The target was bacterial translation initiation factor IF-1, a small protein that helps the ribosome begin protein synthesis. The site, approached by an antibody Fv, spanned strands and loops carrying both hydrophobic and acidic side chains.

Target sequence: MSKKDVIRARGEVTEVLPDSMYRVKLDNDHDALCVASGRMRKNFIRVVVGDRVVVEFSPYDLTRGRIVYRET

Starting antibody: VH: QVQLQQSGPRLVRPSQTLSLTCAISGDSDPDSINWWSWIRQSPSRGLEWLGRTIVRSRRRDDYAVSVKSRITVNPDTSRNQFTLQLNSVTPEDTALYYCARISISSSSFILAFQYWGQGTLVTVSS VL: QSALTQPASVSGSPGQSITISCTGTSSDIGGNNYVSWYQQHPDKAPKVLLYEVSKRLSGVSSRFSGSKSGNTASLTISGLQAEDQADYHCSSYDSSGLLVFGGGTKLTVL

This is the structural model for those sequences.
Amino acid sequence: MSKKDVIRARGEVTEVLPDSMYRVKLDNDHDALCVASGRMRKNFIRVVVGDRVVVEFSPYDLTRGRIVYRET
Amino acid sequence: QVQLQQSGPRLVRPSQTLSLTCAISGDSDPDSINWWSWIRQSPSRGLEWLGRTIVRSRRRDDYAVSVKSRITVNPDTSRNQFTLQLNSVTPEDTALYYCARISISSSSFILAFQYWGQGTLVTVSS
Amino acid sequence: QSALTQPASVSGSPGQSITISCTGTSSDIGGNNYVSWYQQHPDKAPKVLLYEVSKRLSGVSSRFSGSKSGNTASLTISGLQAEDQADYHCSSYDSSGLLVFGGGTKLTVL
């Protein structure tokens, strides 16, 4: 169900911003403005510049992505 | 390739409903997310985004505050069309109306209107 | 009026460079990088030139460049040509994800 309603993309964190925001350059060349997912914040998963991440976008709000996973 | 073709009346009386249709032909990617939008243009206000409809597992419509009380954008996904309805029009609604589309996929993520209809000049007068 | 402020008109001679500004607020231009620029010739629909501040669509001349500082985005056209005479519109997204446009700028090539 959730896969049908989201765009998932991979990218690299290029900037850490105030208020738990991030810029991520996606492999499709989109420079996304993102927030960390609630799961990542709950588990204290820190995201830094250079990390490879998976980002999800709601079809209803494409102006903001959500980092759901940090690849190791 | 992708083409947006508009249709609808060009003259509307004050207090009536302005109704336009936009038909989309060409490329059809079922995995893409489409924001189907209406934009109008007048000499006094320039380009004005009116609203959009988004149809996936659910439907969401977003409208500009200035017209939110009078506007409806209706999708017809089976015909690959969408309509604008603007109620209770006045002469200030006289404008050139465009339909336009933003289409997003994992391989193409551009939040700008690459595809526009031909435009329909709608005059609201007695 | 329009949510984003552009000069009403700008002029330049062939070969010169000109810049068109687009000023908003921290809620739109200053809050994200989804600034786009459209060129519109008479009796034609707008055509997107730039997106994400400075990225050119395929087929758009490198004479068109974009930048942003604070709440102001700029479109620069270098090496002006007669065909550049058109209206130019900026757009951004506000904090609610709704679109806003500038009032438009008429560029005259002298």

Numbering here runs sequentially along each chain, without an antibody scheme. Initially, the heavy chain covered target Ile7, Phe57 and the loop from Pro59 to Thr63, while the light chain met Asp29, His30, Asp31 and Thr63. All structures and binding effects were computed, not measured. Each candidate was built on, and compared with, the best design so far, called the incumbent.

The first candidate, heavy-chain S57A in CDR-H2, was predicted to bind better. Serine had hydrogen-bonded to target Asp5, whereas alanine only grazed Asp5 and Tyr60. Meanwhile, heavy-chain Arg56 settled against Asp5, and light-chain Tyr34 gained a hydrogen bond to the backbone of target Leu33. These adjustments may have outweighed the lost bonds, and the candidate became the incumbent.

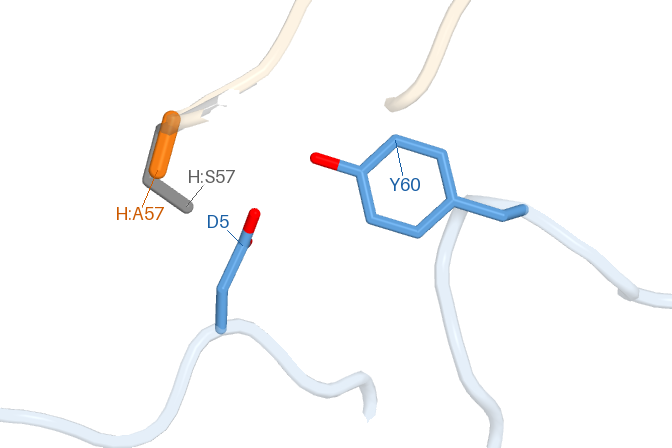
Heavy-chain S57A is shown near target Asp5 and Tyr60, with the old side chain gray, the new one orange and target residues blue. Only one of the repeated predictions is pictured each time, with dashes for its possible hydrogen bonds; a bond that most other predictions lack is treated as absent in the text.

At the same position, heavy-chain A57G was predicted to be neutral. Glycine, like alanine, made only marginal contact with target Asp5 and Tyr60. Heavy-chain Arg56 lost its salt bridge to Asp5 but gained a hydrogen bond to the backbone of target Lys4, perhaps in compensation. Alanine stayed.

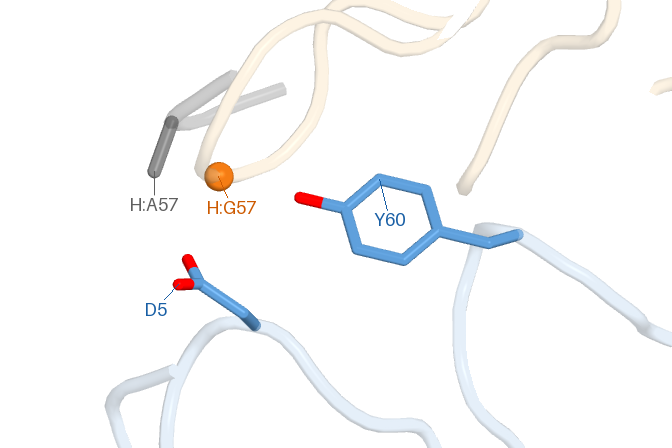
Heavy-chain A57G is shown with target Asp5 and Tyr60.

With light-chain E52R in CDR-L2, predicted affinity was far lower. Glutamate had hydrogen-bonded to target His30 and the Asp31 backbone, despite lying near that aspartate's negative charge. Arginine instead rested against His30 and engaged target Asp29 through a salt bridge and a hydrogen bond, while heavy-chain Ile33 and Trp35 lost contact with target Leu62. The original bonds and packing apparently mattered more than complementary charge, and glutamate remained.

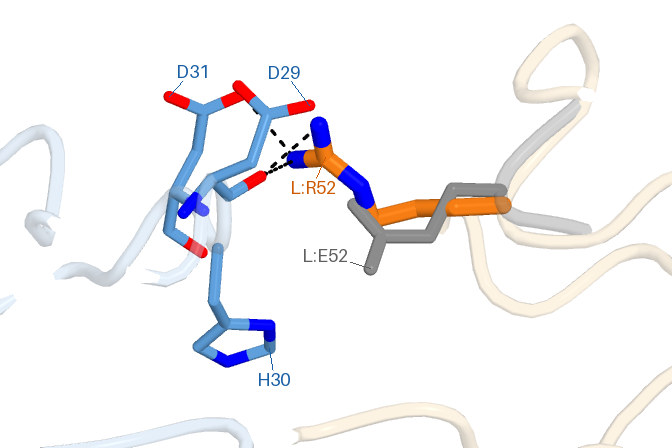
Light-chain E52R is shown with target Asp29, His30 and Asp31, the old binder superimposed on the new pose.

Heavy-chain I33W+F109H, in CDR-H1 and CDR-H3, was predicted to bind much worse and was dropped. Tryptophan kept isoleucine's contacts with target Ile7 and Pro59 and added Asp5 and Val6. Histidine kept phenylalanine's contacts with target His30 and Phe57. Both positions, however, lost target Leu62. Poorer burial of that leucine was a plausible cause, though neither swap could be blamed alone.

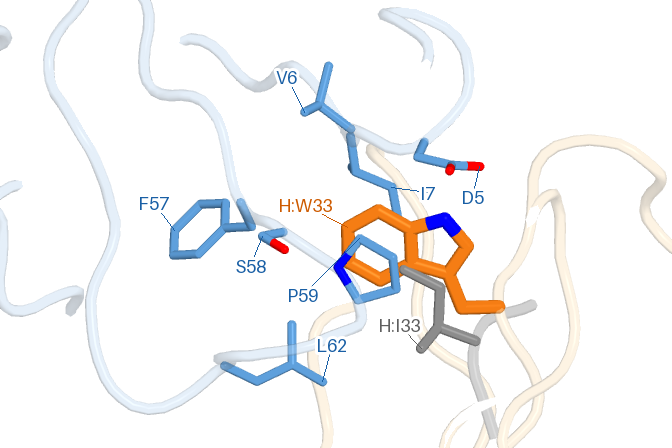
Heavy-chain I33W is shown among target residues including Asp5, Val6, Ile7, Pro59 and Leu62.

Heavy-chain R58K in CDR-H2 left predicted affinity about the same. Both residues hydrogen-bonded to target Tyr60 through their own backbone, an interaction that needs no particular side chain. The incumbent stood.

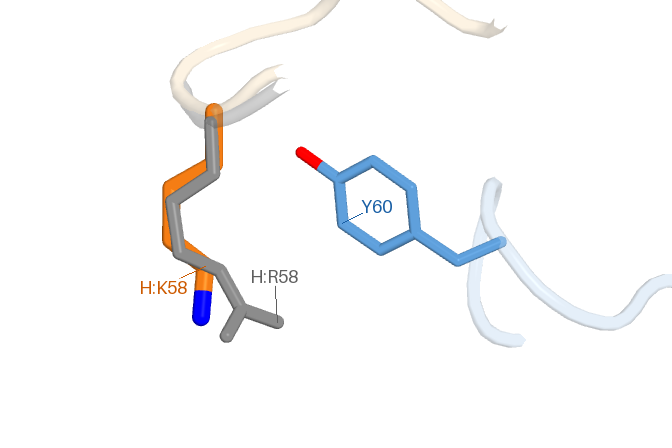
Heavy-chain R58K is shown beside target Tyr60.

Light-chain Y34F in CDR-L1 was predicted to be beneficial. Removing the hydroxyl eliminated hydrogen bonds to the backbones of target Leu33 and Thr63, but the ring still lay against His30 and Thr63. Elsewhere, light-chain Glu52 gained packing against His30 and heavy-chain Ala57 engaged target Asp5, although some other contacts with Asp61 and Thr63 disappeared. Burying a hydroxyl means stripping away water, and its bonds may not have repaid that cost. The swap was carried forward.

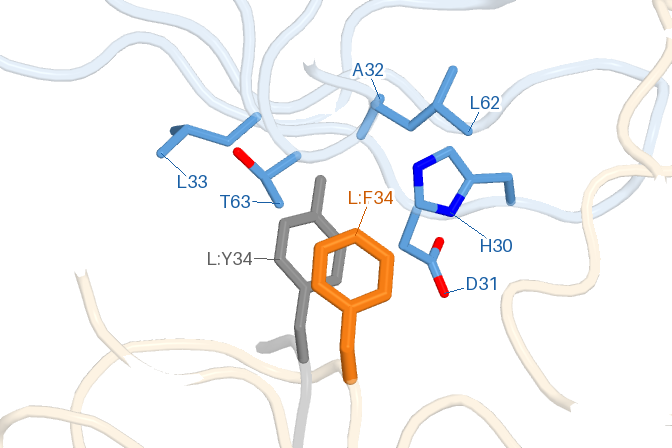
Light-chain Y34F is shown with target residues including His30, Leu33 and Thr63.

Predicted affinity hardly moved with heavy-chain S107T in CDR-H3. Serine and threonine each only brushed target Asn28, so the extra methyl group presumably had little to act on. Serine was retained.

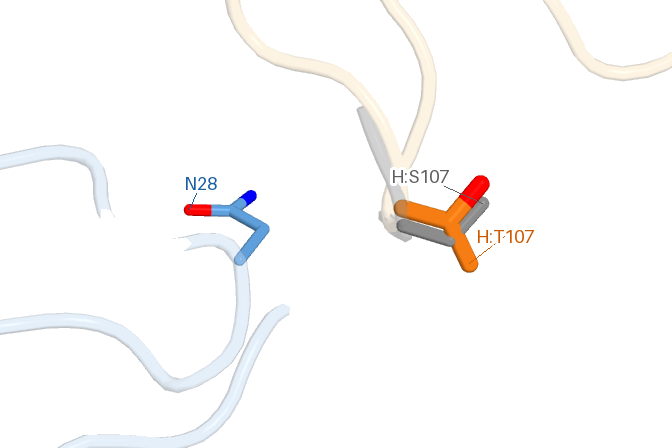
Heavy-chain S107T is shown near target Asn28.

Heavy-chain R58M+S107Y was predicted to be neutral. Methionine preserved the backbone hydrogen bond to target Tyr60, and even the large tyrosine scarcely reached Asn28. Neither side chain seemed to contribute much, and the incumbent was unchanged.

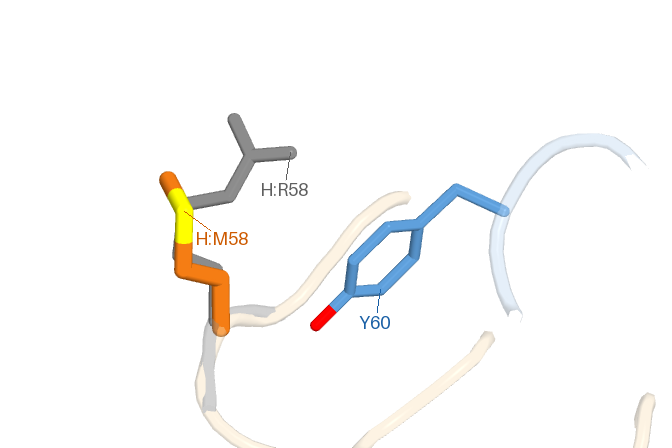
Heavy-chain R58M is shown beside target Tyr60.

For heavy-chain I33G, predicted affinity was lower. Isoleucine had nestled against target Ile7, Pro59 and Leu62, whereas glycine held no lasting contact, and heavy-chain Trp35 also lost Leu62. Heavy-chain Phe109 picked up target Ile7 and Leu26, but apparently could not make up for the missing hydrophobic side chain. Isoleucine stayed.

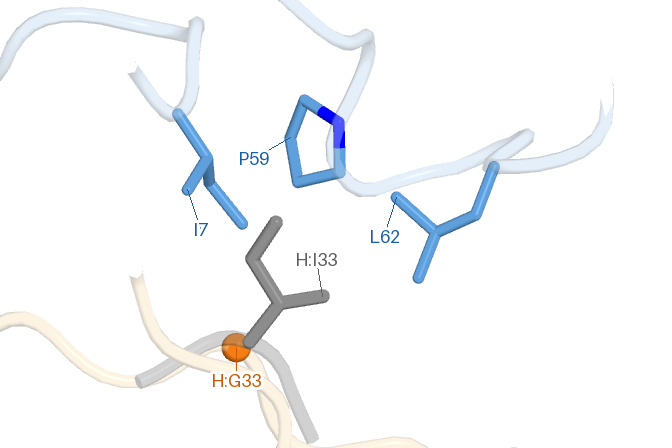
Heavy-chain I33G is shown with target Ile7, Pro59 and Leu62.

The candidate carrying heavy-chain R60I+S108G, in CDR-H2 and CDR-H3, was predicted to bind far worse and was set aside. Isoleucine lay against target Tyr60 as arginine had, and glycine, like serine, only skimmed Asn28. Heavy-chain Trp35 lost target Leu62 and heavy-chain Ala57 lost Asp5, but the contacts did not readily explain so large a decline or show which swap caused it.

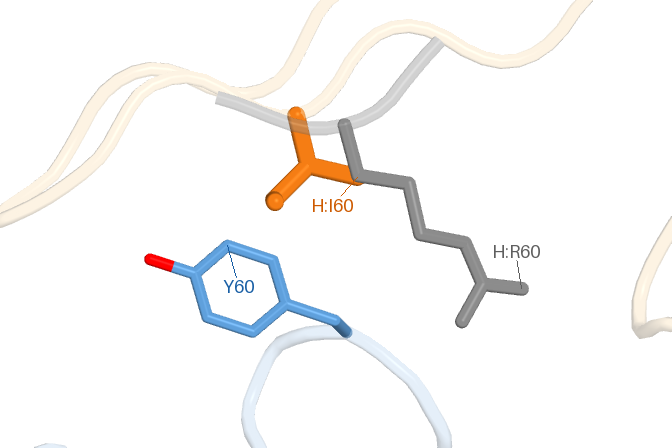
Heavy-chain R60I is shown beside target Tyr60.

Heavy-chain R58F+R60T was predicted to be strongly deleterious. The two arginines had engaged target Tyr60, the first through its backbone and the second by packing. The variant could not be placed reliably on the target, so its contacts were unknown. Both arginines remained.

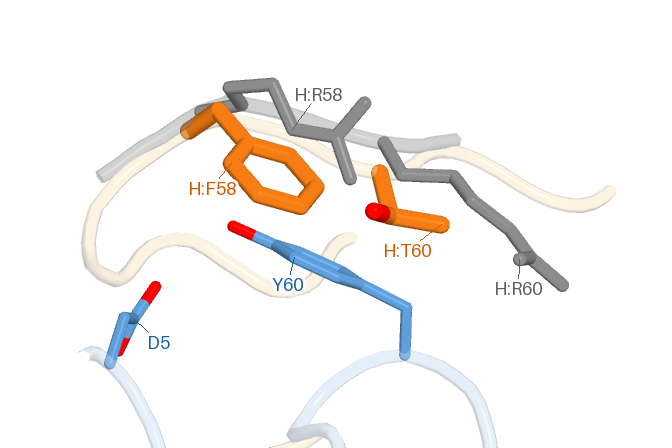
Heavy-chain R58F+R60T is shown with target Asp5 and Tyr60, the variant overlaid on the earlier design's pose.

Pairing the chains in heavy-chain R60S + light-chain K55N gave much lower predicted affinity, and the incumbent held. Arginine had leaned on target Tyr60, while the CDR-L2 lysine had formed a salt bridge with Asp31 and a hydrogen bond to the Asp29 backbone. The shorter, uncharged replacements may have weakened both patches, but no trustworthy binding arrangement emerged to confirm this.

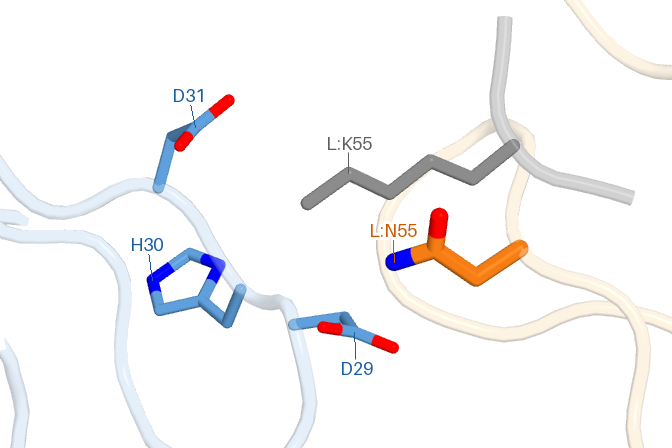
Light-chain K55N is shown with target Asp29, His30 and Asp31.

Heavy-chain S106A in CDR-H3 was predicted to bind about as well as the incumbent. The hydrogen bond from this residue's backbone to target Asn28 survived, suggesting that the hydroxyl was dispensable. The swap was not adopted.

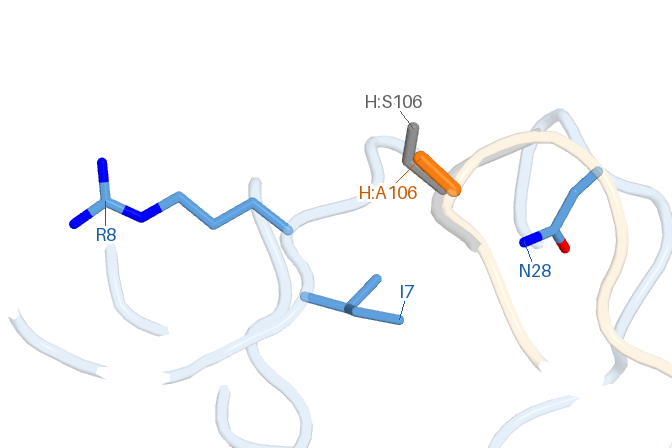
Heavy-chain S106A is shown with target Ile7, Arg8 and Asn28.

With heavy-chain L111F + light-chain L99W, in CDR-H3 and CDR-L3, predicted affinity was higher. Phenylalanine contacted target Leu62 as leucine had, while neither residue at light-chain position 99 consistently touched the target. Heavy-chain Trp35 gained packing against target Tyr60, and light-chain Tyr93 regained Thr63. The larger rings may have adjusted how the loops fitted together, though their effects could not be separated. Both swaps entered the incumbent.

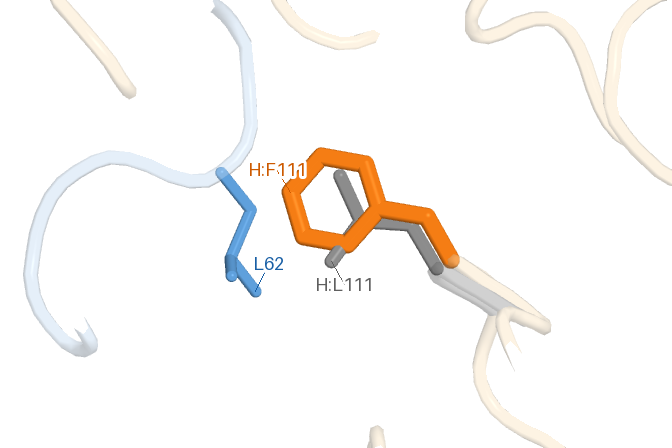
Heavy-chain L111F is shown beside target Leu62.

Heavy-chain S106F + light-chain K55R was predicted to be highly deleterious and was rejected. Phenylalanine kept the backbone bond to target Asn28 and added contact with Arg8. Arginine kept lysine's interactions, still near the like charge of target Lys25, and added packing and a salt bridge with Asp29. These gains left the decline unexplained, a reminder that added contacts need not improve a prediction.

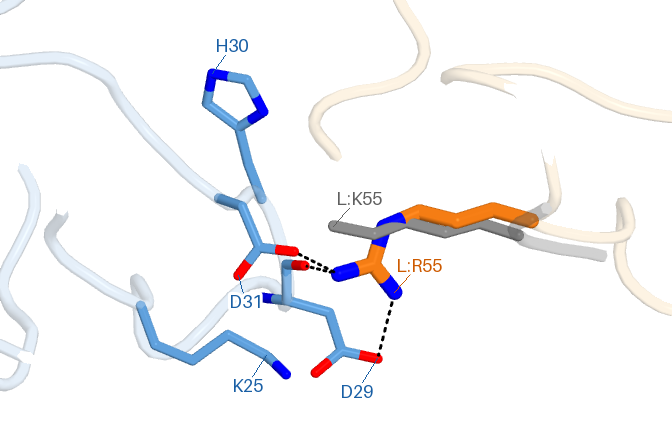
Light-chain K55R is shown with target Lys25, Asp29, His30 and Asp31.

The best design overall combined heavy-chain S57A+L111F with light-chain Y34F+L99W. It was predicted to bind far better than the starting antibody, and its interface was modelled with confidence.

Final antibody: VH: QVQLQQSGPRLVRPSQTLSLTCAISGDSDPDSINWWSWIRQSPSRGLEWLGRTIVRARRRDDYAVSVKSRITVNPDTSRNQFTLQLNSVTPEDTALYYCARISISSSSFIFAFQYWGQGTLVTVSS VL: QSALTQPASVSGSPGQSITISCTGTSSDIGGNNFVSWYQQHPDKAPKVLLYEVSKRLSGVSSRFSGSKSGNTASLTISGLQAEDQADYHCSSYDSSGLWVFGGGTKLTVL

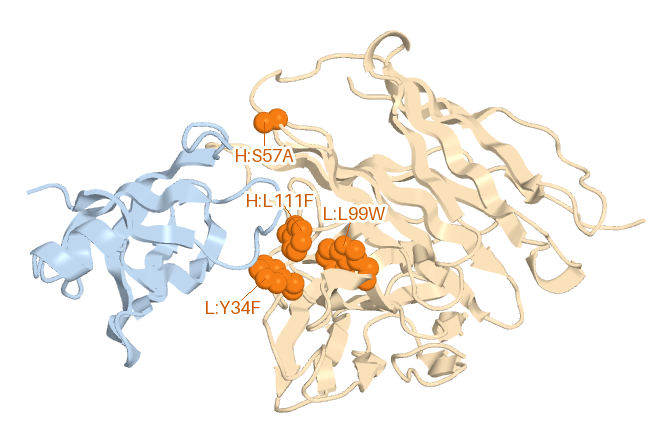
The final complex is shown with the target pale blue, the binder pale orange and side chains that differ from the start as orange spheres.

Taken together, the predictions favored hydrophobic cover for target Ile7, Phe57, Pro59 and Leu62, supplied by heavy-chain Ile33, Trp35, Ile104, Phe109 and Phe111, the last tested only alongside light-chain Trp99. They preferred a small residue without a hydroxyl at heavy-chain position 57, and phenylalanine over tyrosine at light-chain position 34. Along target Asp29 to Asp31, they favored keeping the polar contacts of light-chain Glu52 and Lys55, and beside target Tyr60, keeping heavy-chain Arg60. Every candidate replacing that lysine or arginine fared far worse, although each also carried another swap.

Heavy-chain positions 58, 106 and 107, which acted through the backbone or made little contact, tolerated conservative swaps without gain. The predictions argued against removing the side chain of heavy-chain Ile33, broadly loosening the packing around target Leu62, or reversing the charge of light-chain Glu52 merely because the nearby target surface was acidic.